The target is a universal stress protein from Alteromonadaceae.

Target sequence: MYKKVLIAIDTTPEAKQVLDVALNNEAVKGATFQLLHATELPGPAMSAYTGYDFNFDFERIHTAAREKIVELTKGSAIEDSAIHVKTGMAADLIVDMAKEMGADLIVVGSHGRHGIRLLLGSTANSVLHHAPCDVLAVRIKD

Starting minibinder sequence: SMSEEEELEQLAREIRQNAEAFKEQLENADSISEEMKEEIRRSINAFVDSYLPLIEDAIEKLRQ

The two are predicted to dock like this:
Amino acid sequence: MYKKVLIAIDTTPEAKQVLDVALNNEAVKGATFQLLHATELPGPAMSAYTGYDFNFDFERIHTAAREKIVELTKGSAIEDSAIHVKTGMAADLIVDMAKEMGADLIVVGSHGRHGIRLLLGSTANSVLHHAPCDVLAVRIKD
Amino acid sequence: SMSEEEELEQLAREIRQNAEAFKEQLENADSISEEMKEEIRRSINAFVDSYLPLIEDAIEKLRQ
């Protein structure tokens, strides 16, 4: 039985599949959950190359992303205080947070919204290589 | 002062305009390989595709 579970999702409709698998799995019964959404900017690497900052109101974007995630988790065991929206490289943020919280399971989608269905996305692949614990890669359907 | 709807509409325009401006700056960057430019363009497009719909949905909800 897992005790501390980190769920990483994006804000697409497919995120519901990841949530449903994570929250309804018998192996996580009685676990505490933390949920992470990584806002990946085109920014820091490109800023280093171009000197140009990709400049948005990121606080409002984070608010919209959090509101969507709160909507997706409504009525679930995930409390609002367990929802984290952070800017950065998704795989790095996931691995770092799993280490910080002492997670014994990481749950991710097998690929992102634009990923090829039969291949692991770059995030899931990097998490599998660097995770400090077990990883559940939820297969995205249709 | 701007209403919440007007602020979100401005943010949606900013997302589109900054993405295009950044792609223009990228096109003119002589120090970046064409392969790297394509990777950066894809990253900008992925950002827009991920977040512009969230802002547009928020606007739609305010109008309901």

All structures here are models, and the effects on binding are computed estimates that no experiment has checked.

## Variant 1: L11H

What does L11H do in the binder's first helix?

Prediction: Affinity decreases sharply. The binder's Leu11 lies against target Arg60, whereas the histidine variant cannot be placed reliably. A polar ring may be a poor partner for the hydrocarbon stretch of the arginine side chain.

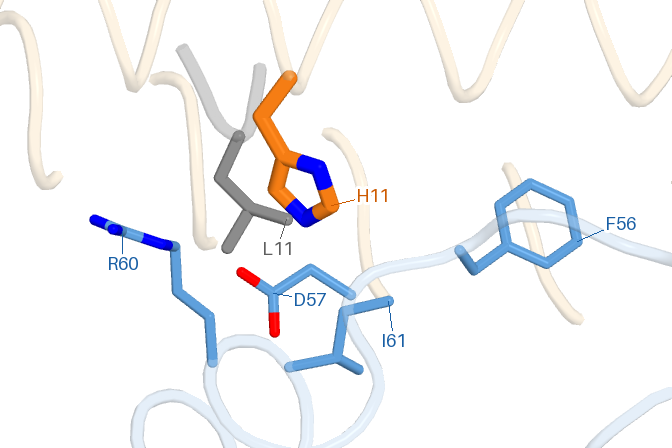
L11H near target Phe56, Asp57, Arg60 and Ile61, with the old side chain gray, the new one orange and target residues blue. Dashes in these pictures mark polar contacts in a single prediction; only those that persist from model to model count as bonds in the text.

## Variant 2: E14Y

How does E14Y, one helical turn along, compare?

Prediction: It is inferior by the score. The binder's Glu14 only grazes target Phe56, while tyrosine rests against it. Pairing aromatic rings is often favorable, so the contacts do not explain the decline.

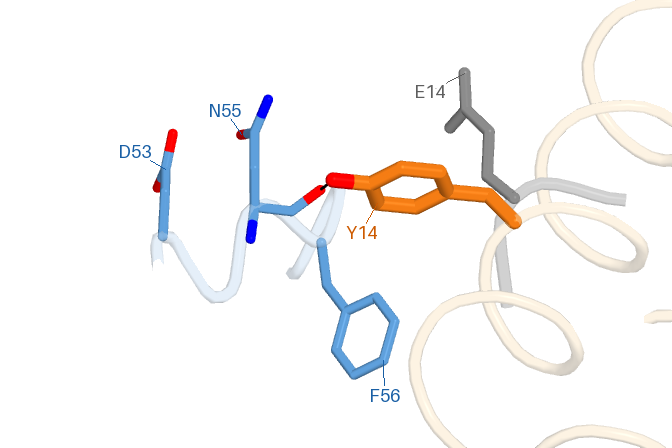
E14Y beside target Asp53, Asn55 and Phe56.

## Variant 3: L8W/L11R

What happens with L8W/L11R?

Prediction: The pair is strongly deleterious. Both binder leucines contact target Arg60 in the parent sequence, and the variant has no dependable binding pose. Tryptophan's bulk or a second arginine's positive charge could be responsible.

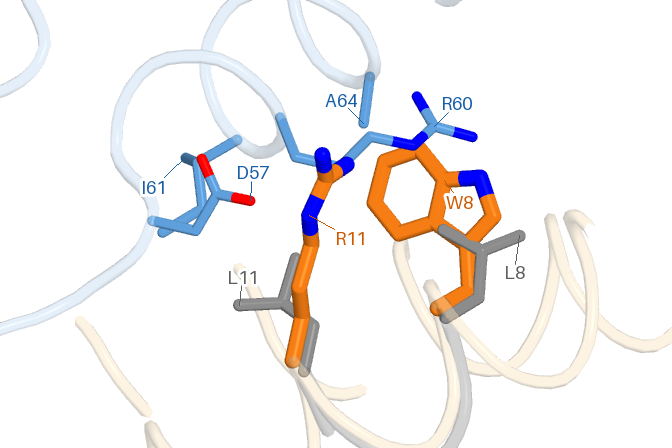
L8W/L11R laid onto the parent's pose, with target Asp57, Arg60, Ile61 and Ala64.

## Variant 4: L8F/L54M

What comes of L8F/L54M, one edit in each helix?

Prediction: Affinity decreases. The binder's Leu8 meets target Arg60, and its Leu54 nestles among target Thr11, Ala64, Ala65 and Lys68. Both replacements are hydrophobic, yet the binding arrangement becomes uncertain, suggesting that shape matters at one or both sites.

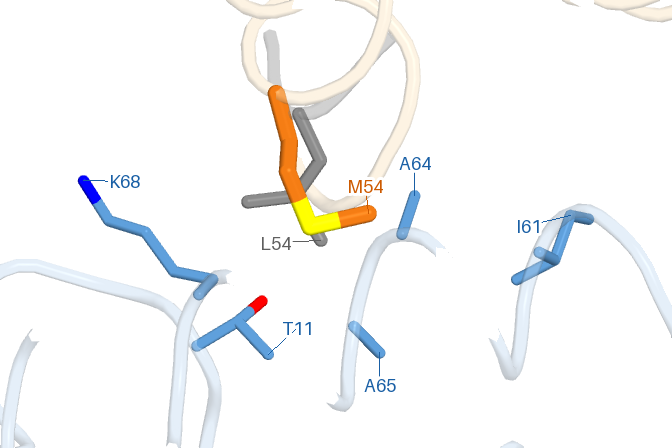
L54M among target Thr11, Ile61, Ala64, Ala65 and Lys68.

## Variant 5: F47Y/L54K

How does the second helix respond to F47Y/L54K?

Prediction: The variant is far inferior by the score. The binder's Phe47 sits in a hydrophobic cluster of target Leu41, Pro42, Phe54, Phe56 and Phe58, where a hydroxyl could be costly to bury. L54K also brings positive charge toward target Lys68. Either edit might explain why no convincing complex emerges.

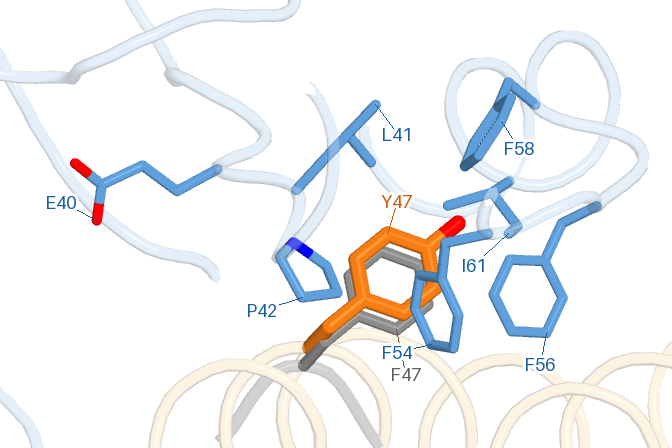
F47Y laid onto the parent's pose, with target Glu40, Leu41, Pro42, Phe54, Phe56, Phe58 and Ile61.

## Variant 6: I15T

What is the effect of I15T in the first helix?

Prediction: The edit is deleterious. Threonine keeps isoleucine's contact with target Phe56, and the binder's Leu11 picks up target Asp57. The smaller, more polar side chain probably covers the aromatic ring less well.

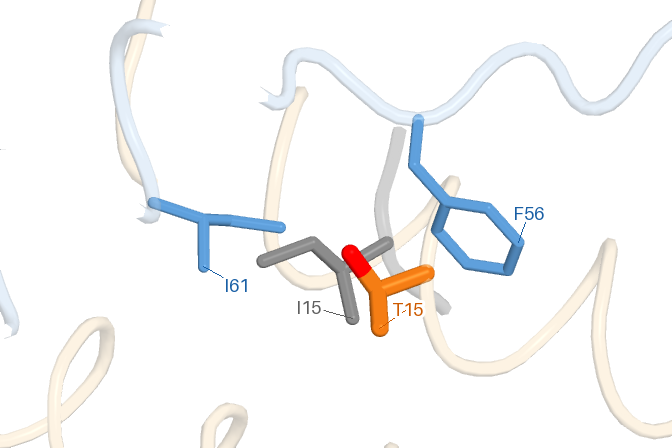
I15T with target Phe56 and Ile61.

## Variant 7: D49A

Does D49A in the second helix change anything?

Prediction: It is essentially neutral. The binder's Asp49 only brushes target Arg113, and alanine makes no lasting contact. Despite the opposite charges, that pairing appears to contribute little.

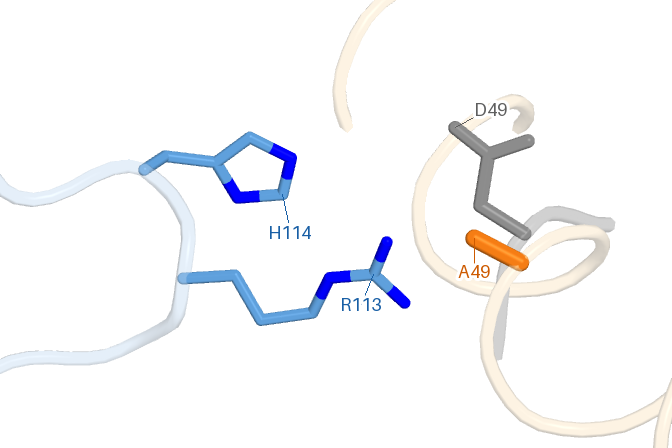
D49A near target Arg113 and His114.

## Variant 8: Q25M/I55V

How does Q25M/I55V fare?

Prediction: Affinity decreases. Methionine lies against target Tyr52 as glutamine did, while valine gives up the binder's faint contact between Ile55 and target Ala64. The binder's Asn18 gains a hydrogen bond to Tyr52. These modest shifts offer no clear explanation, and the parent sequence is still the starting design.

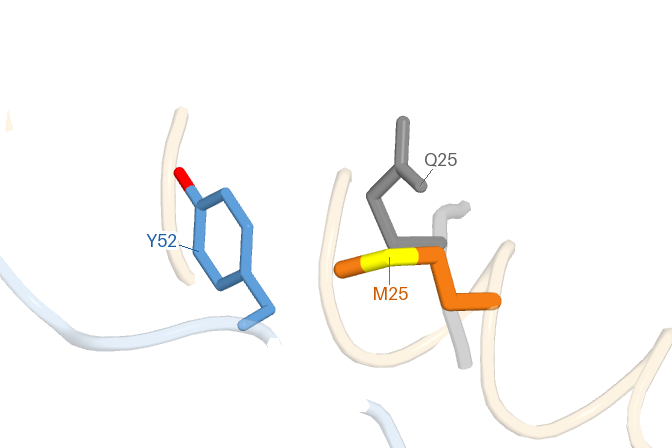
Q25M beside target Tyr52.

## Variant 9: N18H

What follows from N18H in the first helix?

Prediction: Affinity increases greatly. The binder's Asn18 packs against target Phe56 alone, but histidine reaches Tyr52, Phe54 and Phe56 and hydrogen-bonds to Tyr52. A flat ring with polar nitrogens plausibly suits this aromatic loop. The binder's Leu11 also gains target Ile61, and its Phe22 gains target Thr50. N18H joins the parent sequence.

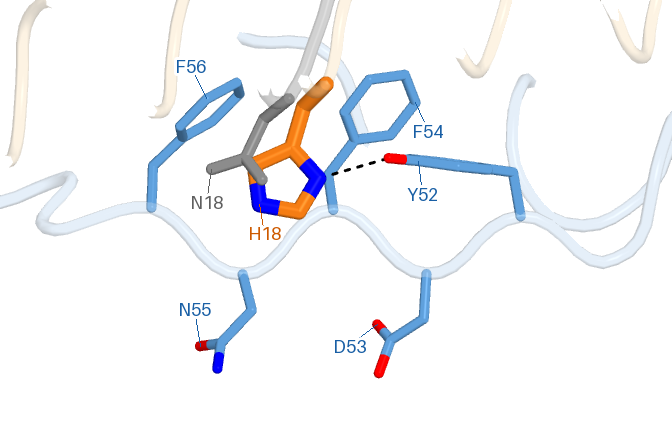
N18H with target Tyr52, Asp53, Phe54, Asn55 and Phe56.

## Variant 10: L8I/I55A

What does L8I/I55A do to the new parent sequence?

Prediction: The combination is highly deleterious. The binder's Leu8 leans on target Arg60, and its Ile55 skims target Arg60, Ile61 and Ala64. With one side chain branched differently and the other shortened, the model finds no trustworthy pose. Packing against the target's helix may suffer, though neither edit is isolated.

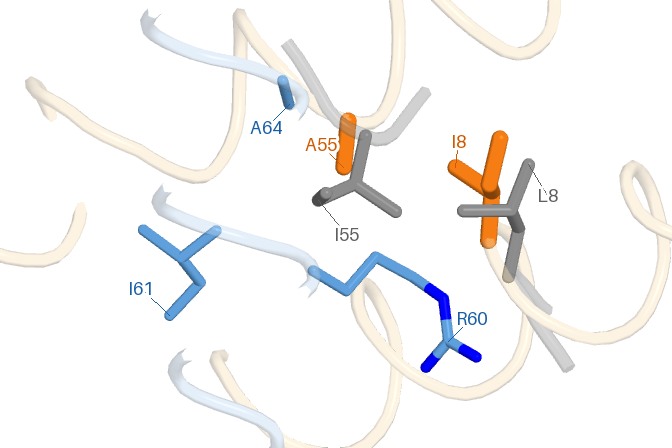
L8I/I55A near target Arg60, Ile61 and Ala64.

## Variant 11: E14L/Q25M

Where does E14L/Q25M leave the design?

Prediction: It is inferior by the score. The binder's Leu14 scarcely reaches target Phe56, and its Met25 retains target Tyr52. Elsewhere, binder Ile40 gains target Met46, but binder Leu26 loses target Thr50 and binder Ile44 loses target Met46 and Phe54. That net loss of packing may account for the result.

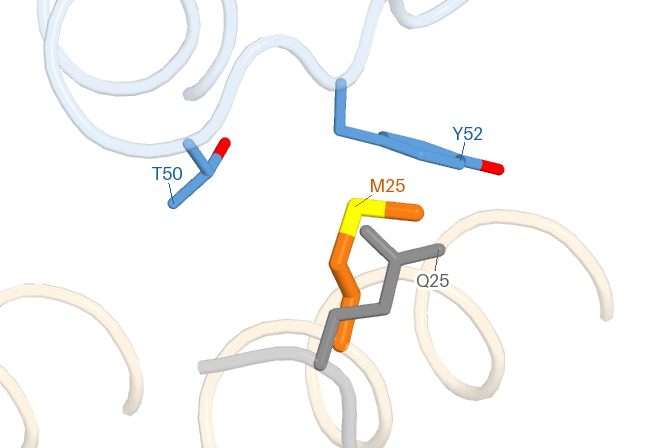
Q25M with target Thr50 and Tyr52.

## Variant 12: L54N

What about L54N in the second helix?

Prediction: Affinity decreases. Asparagine hydrogen-bonds to target Thr11 and keeps Ala64 and Lys68, but loses leucine's contact with Ala65. The binder also adds a salt bridge from Glu7 to target Arg60 and a hydrogen bond from Tyr51 to the backbone of target Ala38. These polar gains apparently cannot replace leucine's nonpolar fit.

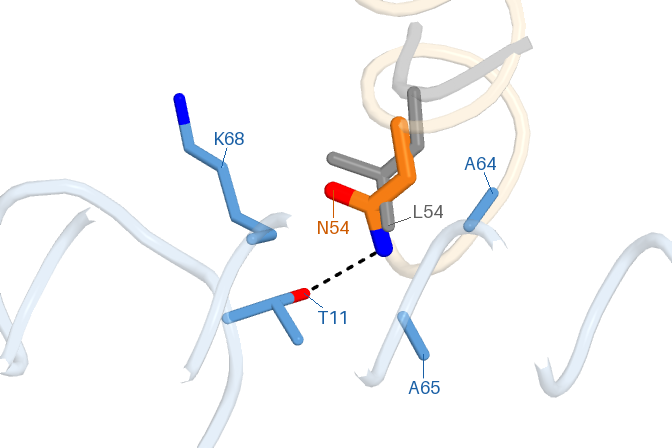
L54N among target Thr11, Ala64, Ala65 and Lys68.

## Variant 13: N45I/Y51W

How does N45I/Y51W turn out?

Prediction: The pair is severely deleterious. The binder's Asn45 has no consistent target contact, whereas its Tyr51 hydrogen-bonds to target His37 and touches Thr39, Ile61 and Ala65. The variant's placement is unresolved. Tryptophan, larger and lacking the hydroxyl, is the likelier cause, although N45I cannot be excluded.

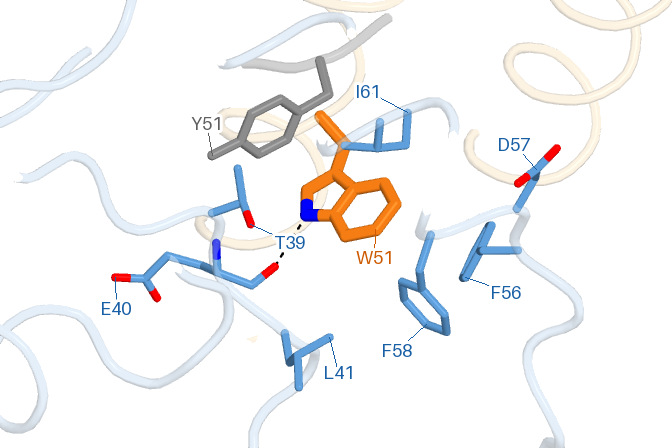
Y51W with target Thr39, Glu40, Leu41, Phe56, Asp57, Phe58 and Ile61.

## Variant 14: E7K/S43F

What results from E7K/S43F?

Prediction: The variant is superior by the score. The binder's Ser43 hardly meets target Met46, but phenylalanine spreads across Glu40, Leu41, Pro42 and Met46. Binder Lys7 contacts target Arg60 despite their like charges, where Glu7 had no steady partner. The binder loses Leu8's contact with Arg60 and His18's hydrogen bond to target Tyr52. Added hydrophobic coverage is a plausible source of the gain, but the edits are not tested apart. Both enter the parent sequence.

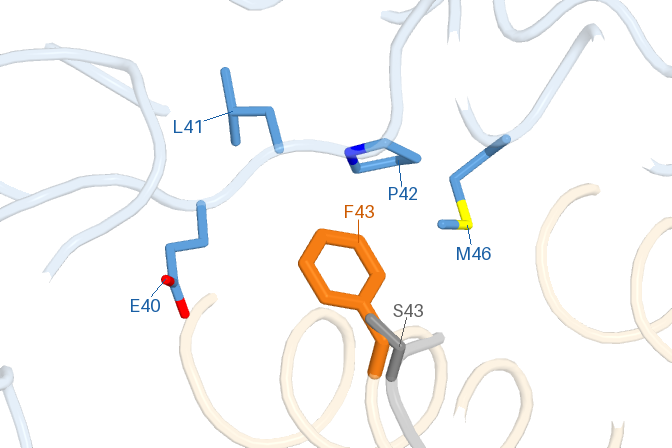
S43F against target Glu40, Leu41, Pro42 and Met46.

## Variant 15: Q25H/I40L

What effect does Q25H/I40L have?

Prediction: The pair is beneficial. The binder's His25 keeps target Tyr52 and adds a hydrogen bond to the backbone of target Thr50. Binder Leu40 retains target Met46 and Tyr49 and also reaches Thr50. That threonine gains binder Ile32 while losing Leu26. The binder's His18 regains its hydrogen bond, and its Lys61 forms a salt bridge with target Glu71. Either edit may improve the fit around Thr50, and both are carried forward.

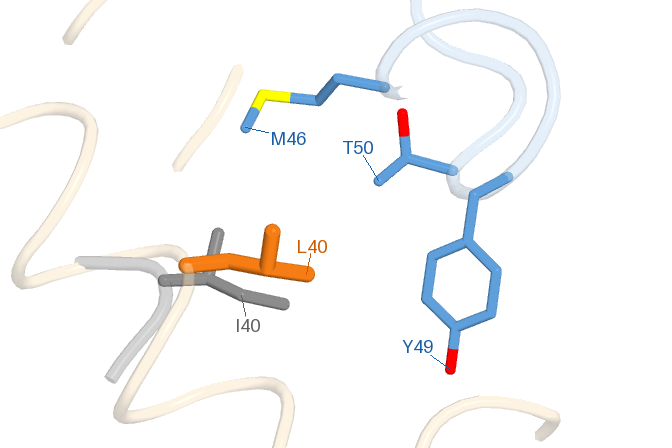
I40L with target Met46, Tyr49 and Thr50.

## Variant 16: M36D/F43E

How does M36D/F43E affect the second helix?

Prediction: Affinity decreases. The binder's Asp36 preserves methionine's contact with target Tyr49 and adds a hydrogen bond to it. Binder Glu43 keeps only Met46 of phenylalanine's target partners, losing Glu40, Leu41 and Pro42. Carboxylates probably suit this largely nonpolar surface poorly, and target Glu40 may repel Glu43, but the blame cannot be divided.

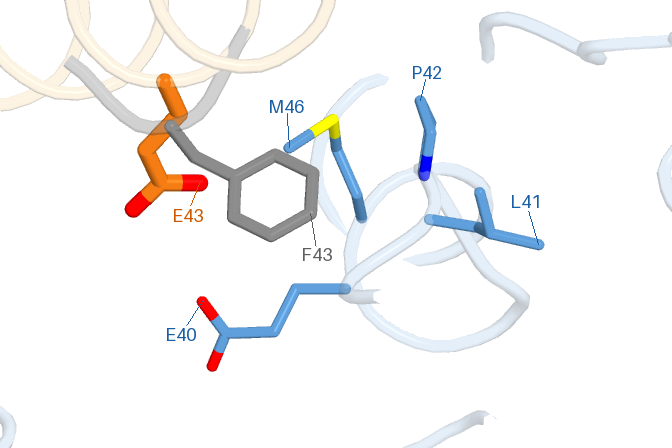
F43E near target Glu40, Leu41, Pro42 and Met46.

## The resulting design

The best design is variant 15, carrying E7K/N18H/Q25H/I40L/S43F. It is far superior to the start by the score, and its interface is modeled with confidence.

Final sequence: SMSEEEKLEQLAREIRQHAEAFKEHLENADSISEEMKEELRRFINAFVDSYLPLIEDAIEKLRQ

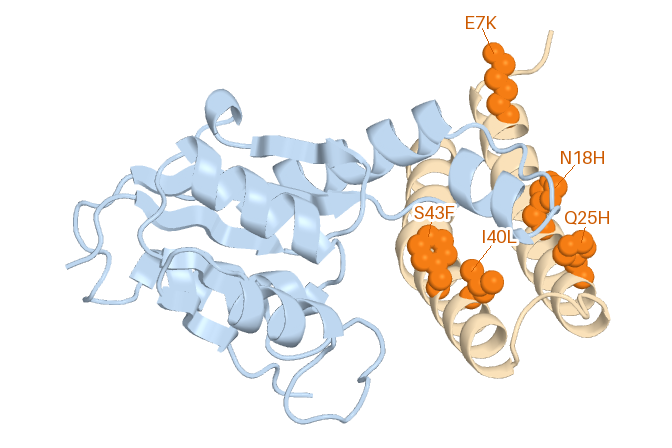
The final complex, with the target pale blue, the binder pale orange and side chains that differ from the start as orange spheres.

## What this target wants

The predictions favor close coverage of the target's exposed aromatic and nonpolar residues. Against target Tyr52, Phe54 and Phe56, they favor binder Ile15, Phe22 and especially His18, the only single edit to raise predicted affinity. Around target Leu41, Pro42, Met46, Tyr49 and Thr50, the preferred design offers hydrophobic Met36, Leu40, Phe43, Ile44 and Phe47, with His25 bonding to the target backbone. Support for the choices at 25, 36, 40, 43 and 47 comes from paired edits.

Along the target helix from Arg60 to Lys68, the models favor keeping binder Leu8, Leu11 and Leu54, although Leu8 is never changed alone. Binder Tyr51 adds a hydrogen bond to target His37, and salt bridges link binder Glu4 and Lys61 to target Arg60 and Glu71.

The predictions argue against polar replacements for binder Leu11, Ile15 or Leu54, against tyrosine at 14 and, less certainly, against disturbing Phe47 or Tyr51 or placing acids at 36 and 43. An extra hydrogen bond is not expected to make up for lost hydrophobic packing.